How does a binder cover a surface that is greasy and charged at once? Our target, a family 88 glycosyl hydrolase from Bacilli, offers tryptophans, isoleucines and a methionine interspersed with aspartates, glutamates and an arginine. Burying the first kind is rewarding, while burying the second is costly unless each charge finds a partner.

Here is the target: MATTWFQDAKAYIEQKTAHNATTIGPFFPHTTLAGHYQLAEPQWWTAGFWPGILWHHYHATQDQATAALAEQLEEKMQPLLSDPSKLDHDMGFMWTLTSLARYDLTHDSKAKTNALLAATLLLGRFNSAGRYLEAWNSWQGADDTSGIVIIDSLMNISLLYWASEETSDPRFAVAATQHAETILREFVREDGSIHHMVNFNSATGEVLEKIGGQGFAEMSAWSRGCAWAIYGFAIAYHYTQKPEFFWLKPIKQRSILQMQTRK

And here is our starting binder, a nanobody: QVQLVESGGGLVRPGGSLRLSCAASGSSISTDYMGWYRQAPGKQRELVARISDGGDTKYADSVKGRFTISRDNAKNAVYLQMNSLKPEDTAVYYCNAINFEGDYSYYWGQGTQVTVSS

Predicted complex (target, then binder):
């Protein structure tokens, strides 16, 4: 029987995940040091990845112990929804990977409630003057950061789109779309390179500064910032069908043809 | 925990020069985007100059040709050479560090006063 490389990779991932479930357990890996996972607090932006992996593993295997472990991790994250001063804009994908994934797979009503609460808190970060989701909490720094937006923010908008579909409340999707429009307008240069950060006047919405990604080398066009933009505009296009979010059109025609032939 | 300390401010007559220094401690700034900002009384803080980790520079239009930003990664420091100073340059000048690698970080110094008076 012929085995394909993706079947081999799937088997290795399932085996590795099962092993990691016993060695990592109900904790939040962030990085590694000397072959050992270093752990982080539940509020750290990477906290959603381990339970997210466990939900994918549960989807593939139907192993109830895997689901129980993912649920334990989510219970450690849940108190943060009552203490938003510990959260920034990355709460969007943290709960997308966890409570939303759990709800999609199990239809658990508590998972739905937590995902909607996370979406509601994320909506509360929307600045209507500048039409953006605030990245950081200004009360935590020496200076006002209420105007700071980073390209990574596009990872968080899918939770808002989901919340609009789930509740029939258009406000989540409107905020997500306006944020994506602001990113497209202010972060994407004419040559397709991407700013990492933009600072707005939070009272007026005026752009004060655009930072990072300047002096892009050819290799930098596929940098982390470009990857965030490609992924995030694909999400926005999926939910809105607005042609301006079909981002490949602003890229050189030659690059579009190269992407098509690499499938 | 990066700490930024500005120095070199003071009182100078129009047409004079000052050199601001920003000493960083606690961590290397070699991968940071460094900047100088200023804030005059009653006005918003504005970018004066920025230098990327690769040495690319950007200046506000009001200071182009008069101000030069530079960095010395070995000394963990950033500088602003200010020539042909004008009364309009009077402000508190702040050093800023931004890192885009790993976890994003964003730091400010406490500021140094520059006064240009006729």
């Amino acid at each position: 029987m012929a085995t394909t490389w993706f079947q081999d990779a799937k088997a290795y991932i399932e085996q590795k995940t099962a092993h990691n479930a016993t060695t990592i357990g109900p904790f939040f890996p962030h990085t590694t040091l000397a072959g050992h996972y270093q752990l982080a607090e539940p509020q750290w932006w990477t906290a959603g990845f381990w339970p997210g992996i466990l939900w994918h593993h549960y989807h593939a295997t139907q192993d109830q112990a895997t689901a129980a472990l993912a649920e334990q991790l989510e219970e450690k994250m849940q108190p943060l929804l009552s203490d938003p001063s510990k959260l920034d804009h990355d709460m969007g994908f943290m709960w997308t990977l966890t409570s939303l994934a759990r709800y999609d797979l199990t239809h658990d009503s508590k998972a739905k409630t937590n995902a909607l609460l996370a979406a509601t808190l994320l909506l509360g970060r929307f600045n209507s003057a500048g039409r953006y989701l605030e990245a950081w909490n200004s009360w935590q720094g020496a200076d006002d950061t209420s105007g700071i937006v980073i390209i990574d923010s596009l990872m968080n908008i899918s939770l808002l789109y989901w919340a609009s579909e789930e509740t029939s409340d258009p406000r989540f999707a409107v905020a997500a779309t306006q944020h994506a429009e602001t990113i497209l307008r202010e972060f994407v240069r004419e040559d397709g390179s991407i700013h990492h950060m933009v600072n707005f006047n939070s009272a007026t919405g005026e752009v004060l500064e655009k930072i990072g990604g300047q002096g892009f080398a050819e290799m930098s066009a596929w940098s982390r910032g470009c990857a965030w933009a490609i992924y995030g505009f694909a999400i926005a296009y999926h939910y809105t069908q607005k042609p301006e979010f079909f981002w490949l059109k602003p890229i050189k025609q030659r690059s579009i043809l190269q992407m098509q032939t690499r499938k | 925990q990066v700490q930024l300390v500005e120095s070199g401010g003071g009182l100078v007559r129009p047409g004079g020069s000052l050199r601001l220094s920003c000493a960083a401690s606690g961590s290397s700034i070699s991968t940071d985007y460094m900047g100088w900002y200023r804030q005059a009384p009653g006005k918003q803080r504005e970018l004066v100059a920025r230098i990327s980790d690769g040495g690319d520079t950007k200046y506000a239009d009001s200071v182009k040709g008069r101000f030069t930003i530079s960095r010395d990664n070995a000394k963990n420091a950033v500088y602003l050479q200010m020539n042909s100073l004008k009364p309009e340059d009077t402000a508190v000048y702040y050093c800023n560090a931004i890192n885009f690698e790993g976890d994003y970080s964003y730091y400010w110094g406490q500021g140094t006063q520059v006064t240009v008076s006729s």

Numbering runs sequentially along each chain, with no antibody scheme. The structures are all predictions, and every verdict on binding is computed from them, not measured.

In the starting model, the binder's CDR3 loop lies across the target's Trp136, Met197 and Ile211, and the binder's Arg50 forms a salt bridge with target Glu209. This nanobody is the current lead until something outperforms it, and each design is built on the lead of the moment.

We begin with Y106L, in CDR3, where the tyrosine rests against the target's Trp136 and Thr145. Engineered into the current lead, this mutation is predicted to preserve binding. Leucine keeps Trp136 and gives up Thr145, so in this setting a smaller nonpolar side chain seems to suffice. The lead stays as it is.

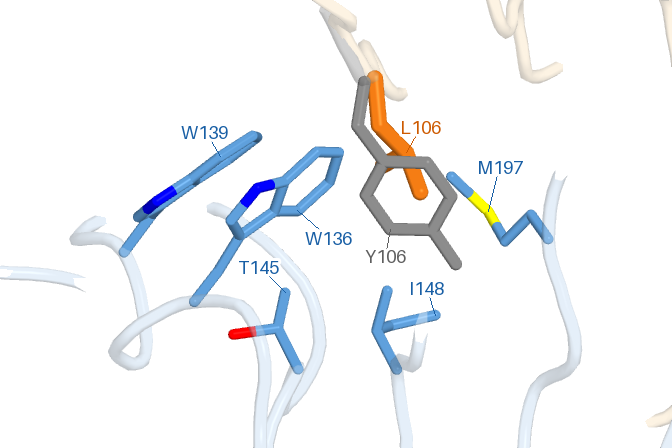
Y106L is shown with the old side chain in gray, the new one in orange and target residues, including Trp136 and Thr145, in blue. Only one of the repeated predictions is pictured each time, with dashes for its possible hydrogen bonds; a bond that most other predictions lack is treated as absent in the text.

The next design combines Y33R in CDR1 with G102E, D103N and Y104L in CDR3. On the target, Tyr33 touches Gly212, the backbone of Gly102 hydrogen-bonds to Arg224, and Asp103 meets Trp44 and Trp45. Tyr104 sits among the target's Trp136, Ile150, Asp152 and Arg224, hydrogen-bonding to the aspartate. This variant is expected to bind far more weakly than the current lead. The model cannot place it reliably, and we cannot say which mutation is responsible. We keep none of them.

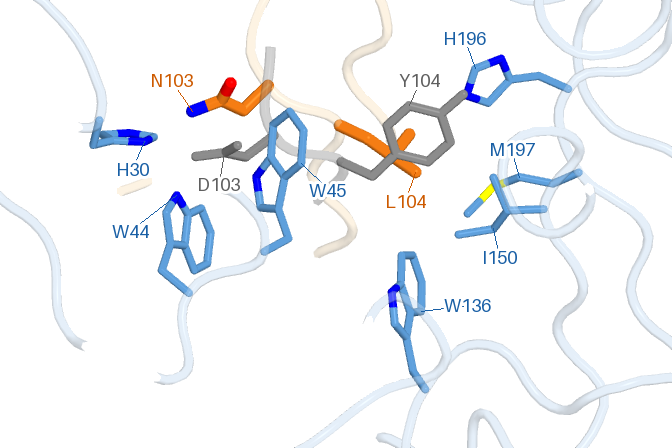
Y104L and D103N are shown near the target's Trp44, Trp45, Trp136 and Ile150.

Now take I98F. This CDR3 isoleucine lies against the target's Met197 and Ile211. On this prediction, phenylalanine would make binding much weaker. No trustworthy complex emerges, so we have no new contacts to inspect, but a rigid ring may simply be too large for the space. Isoleucine stays.

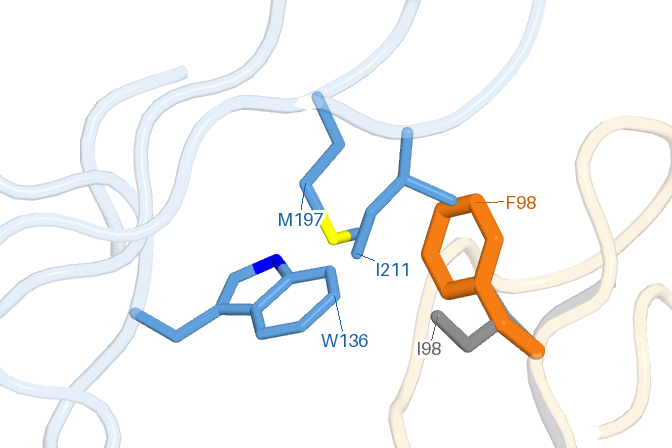
The I98F variant is laid onto the earlier design's pose, beside target Trp136, Met197 and Ile211.

Two residues along comes F100L. The phenylalanine touches the target's His196, Met197 and Ile211, and its backbone hydrogen-bonds to target Arg224. For the binder carrying F100L, the computed association is favored over the current lead. Leucine retains only His196 and Met197, but hydrogen bonds appear elsewhere, from binder to target: Gln44 to Glu206, Lys58 to the Lys210 backbone, and Tyr104 to Arg224. Perhaps the smaller side chain lets the whole nanobody settle more comfortably. This becomes the current lead.

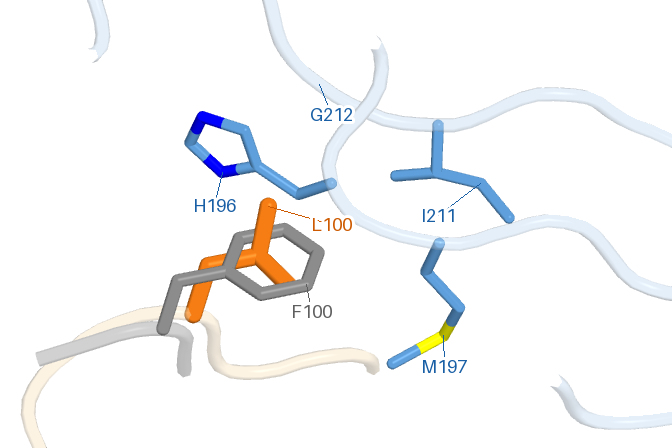
F100L is shown against the target's His196, Met197 and Ile211.

Over in CDR2, K58E reverses a charge. The lysine makes that hydrogen bond to the target's Lys210 backbone and also leans on target Phe216. Carrying K58E, the binder is predicted to be impaired in binding relative to the current lead. Glutamate finds no lasting partner, and the binder's Tyr33, Gln44 and Leu47 lose contacts too. A carboxylate cannot donate a hydrogen bond as lysine does, and the target's nearby Glu209 may repel it. We keep the lysine.

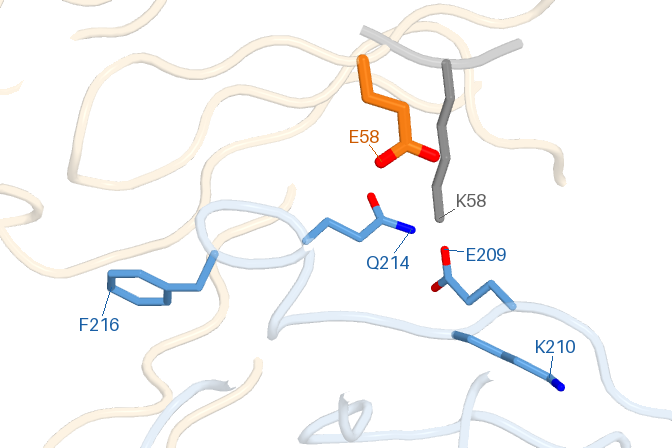
K58E is shown near the target's Glu209, Lys210 and Phe216.

In the same loop we have D56G, at an aspartate that only grazes target Phe216. Introduced into the current lead, the mutation is expected to loosen binding. Glycine makes no consistent contact, and the binder's Lys58 and Trp108 lose their hydrogen bonds to the target backbone. So faint an original contact hardly explains this, though glycine might leave the loop too flexible. The aspartate remains.

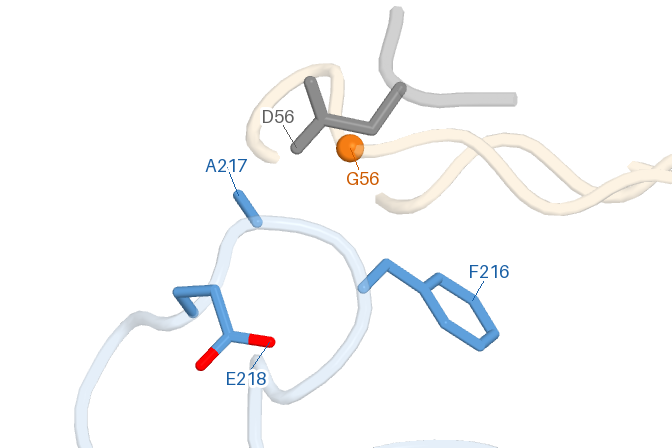
D56G is shown beside the target's Phe216, Ala217 and Glu218.

Then come S52P, I98V, L100I and Y106G together. Ser52, in CDR2, touches target Phe216, while Ile98 and Leu100 flank target Met197. In this lead, Tyr106 reaches the target's Trp136, Thr145, Ile148 and Met197 and hydrogen-bonds to its Asn199. The variant is predicted to show much weaker binding than the current lead. It has no dependable docked structure. Proline could distort CDR2 and glycine removes a large contact surface, but we cannot separate the effects, and the whole set is dropped.

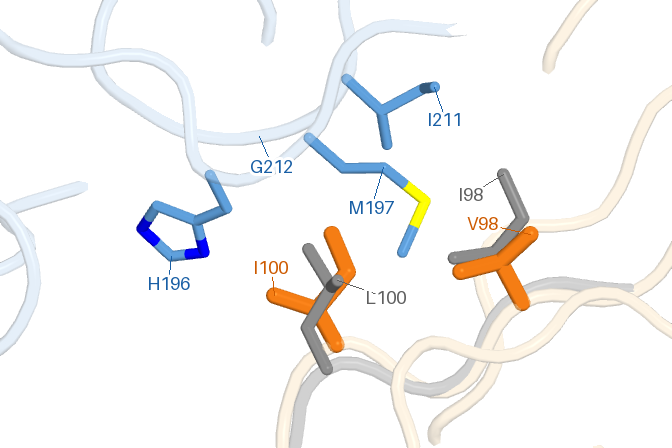
L100I and I98V are shown with the variant laid onto the earlier design's pose, near target His196, Met197 and Ile211.

We return to Y106L, now alongside Leu100, with the tyrosine making that wider set of contacts from target Trp136 to Asn199. On this prediction, Y106L would make binding weaker. Leucine reaches only Trp136, and the hydrogen bonds that arrived with F100L disappear. Notice that the same mutation was neutral earlier, probably because the tyrosine then had less to lose. The lead is unchanged.

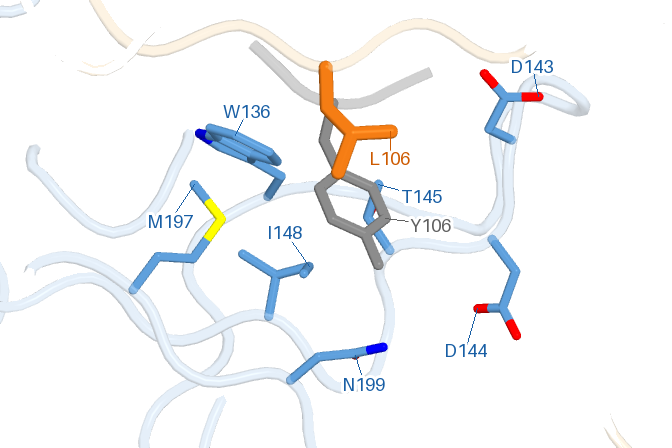
Y106L is shown among the target's Trp136, Thr145, Ile148, Met197 and Asn199.

What about Y106F, which keeps the ring at those same contacts and removes the hydroxyl? For this binder, the modelled association is strongly disfavored relative to the current lead. The nanobody shifts, the phenylalanine touches only target Trp136, and binder Gln44 loses its bond to target Glu206. With this version of CDR3, the hydrogen bond to target Asn199 may be what holds the ring in place. Tyrosine stays.

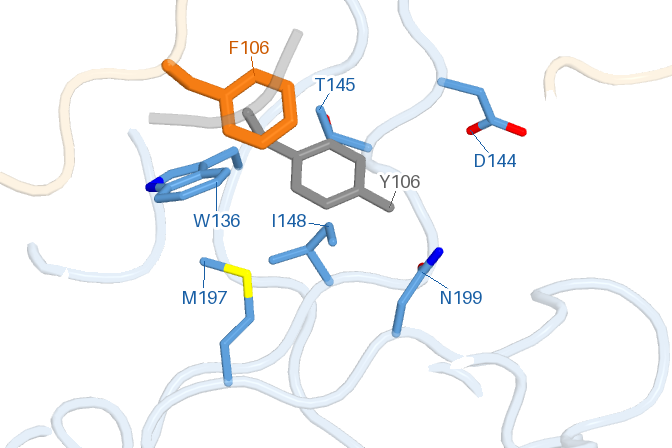
Y106F is shown with the target's Trp136, Thr145, Ile148 and Asn199.

Our next design joins G102R, D103P, S105G and Y106F, all in CDR3. Gly102 brushes target Arg224, Asp103 lies on target Trp44 and Trp45 and hydrogen-bonds to the latter, Ser105 skims target Trp136, and Tyr106 is as before. Carrying these mutations, the binder is computed to be improved in binding over the current lead. Arg102 rests on Trp45 and forms salt bridges with the target's Asp90 and Asp152. Pro103 keeps Trp44, Gly105 still skims Trp136, and Phe106 covers the target's Trp136, Thr145 and Ile148.

An arginine between carboxylates is appealing chemistry, and proline and glycine may reshape the loop, but no single mutation can claim the credit. What we do learn is that the effect of Y106F depends on its neighbors. All four go into the new lead.

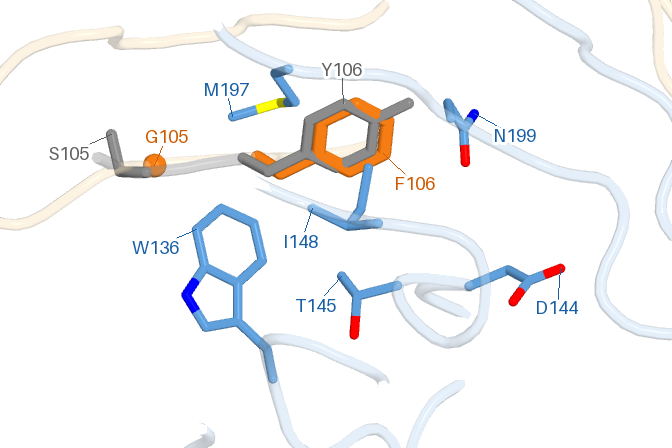
Y106F and S105G are shown near the target's Trp136, Thr145 and Ile148.

Back in CDR1, consider Y33L, where the tyrosine now lies against target Ile211. Built into the current lead, this mutation is predicted to loosen binding greatly. Leucine contacts target Phe216 instead, the binder moves, and its Gln44 loses hydrogen bonds to the target's Asn201 and Glu206. The broad ring seems to brace the nanobody in a way leucine cannot, so we retain it.

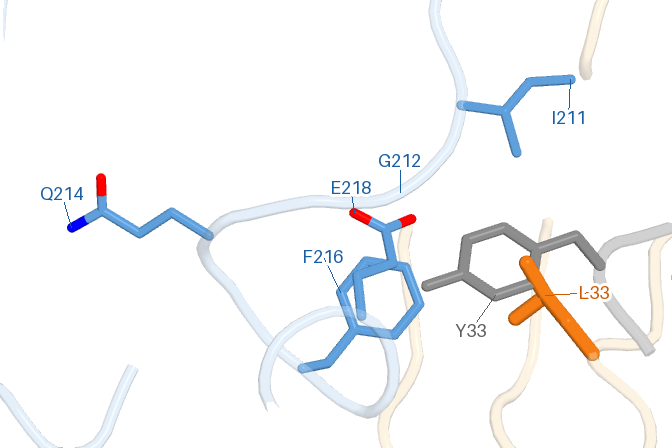
Y33L is shown beside the target's Ile211, Phe216 and Glu218.

Now I98V by itself, trimming a carbon from the side chain that meets target Met197 and Ile211. The variant is expected to bind more strongly than the current lead. Valine keeps both neighbors, while binder Glu101 gains a salt bridge to target Arg224 and binder Gln44 reaches target Leu208. Taken with I98F, this suggests a tight space where less bulk permits closer seating. Valine joins the lead.

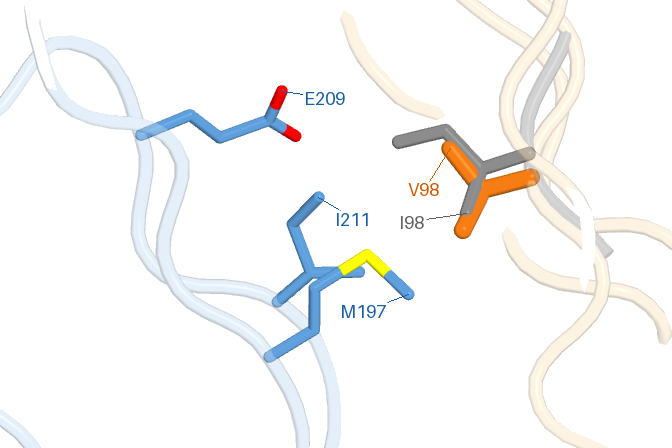
I98V is shown against the target's Met197 and Ile211.

With Y104D we turn to a tyrosine nestled among the target's Trp136, Ile150, Asp152 and His196, hydrogen-bonded to the last two. On this prediction, the mutation would make binding far weaker. Aspartate scarcely reaches Trp136, and binder Arg102 loses target Trp45 and Asp90. The likely trouble is that we have emptied a pocket and brought a negative charge toward target Asp152. We keep the tyrosine.

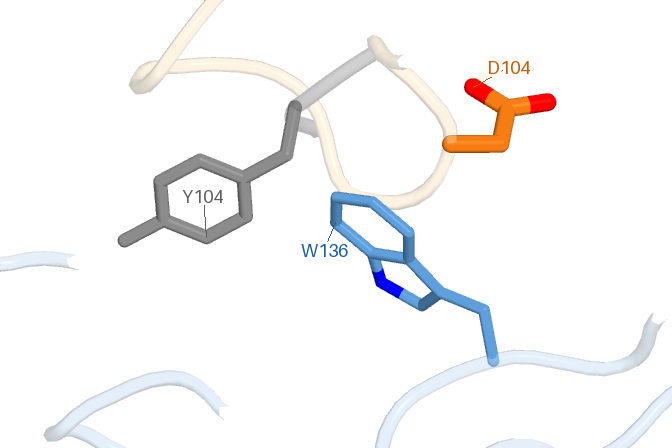
Y104D is shown near target Trp136, with the old binder laid onto the new pose.

In S52Y, the small CDR2 serine touching target Phe216 becomes a large aromatic. For the binder carrying S52Y, the predicted association is heavily disfavored relative to the current lead. The tyrosine contacts target Gly212 and hydrogen-bonds to its backbone, but the nanobody is displaced, and its framework residues Tyr37 and Gln44 lose bonds to the target's Asn199 and Asn201. Making room for the ring apparently costs more than the new bond returns. Serine stays.

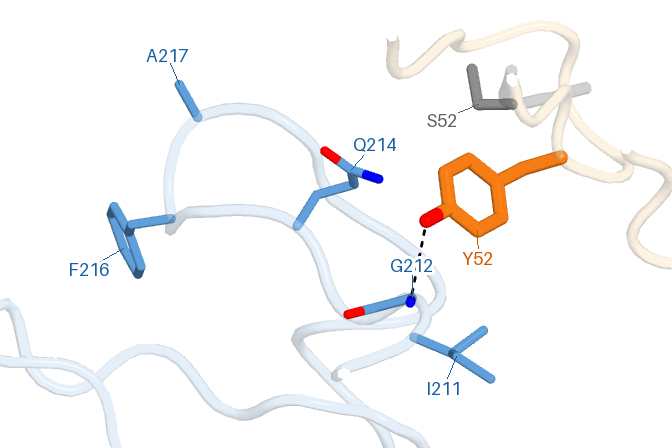
S52Y is shown near the target's Gly212 and Phe216.

That leaves our best design, carrying I98V, F100L, G102R, D103P, S105G and Y106F: QVQLVESGGGLVRPGGSLRLSCAASGSSISTDYMGWYRQAPGKQRELVARISDGGDTKYADSVKGRFTISRDNAKNAVYLQMNSLKPEDTAVYYCNAVNLERPYGFYWGQGTQVTVSS

Its interface is modelled with confidence, and it is predicted to bind far better than the starting nanobody.

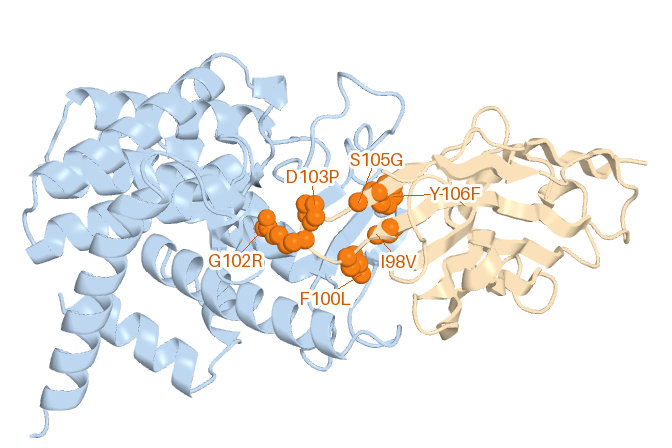
The whole final complex is shown with the target in pale blue, the binder in pale orange and the side chains that differ from the start as orange spheres.

So what does this target want? The predictions favor compact aliphatic side chains over its Met197 and Ile211: valine at binder position 98 and leucine at 100. They favor tyrosine at 104, filling the pocket and hydrogen-bonding to target Asp152 and His196, and tyrosine at 33, against target Ile211. Position 106 does best with an aromatic ring on target Trp136, though phenylalanine is favored only together with Arg102, Pro103 and Gly105. Around this core, the best model pairs the binder's Arg102 with target Asp90 and Asp152, its Glu101 with target Arg224, and its Arg50 with target Glu209, while framework Tyr37 and Gln44 add hydrogen bonds.

The predictions argue against bulky rings at binder positions 52 and 98, acids at 58 and 104, leucine at 33 and glycine at 56. Above all, they favor side chains that fit their own space while letting the rest of the nanobody keep its contacts.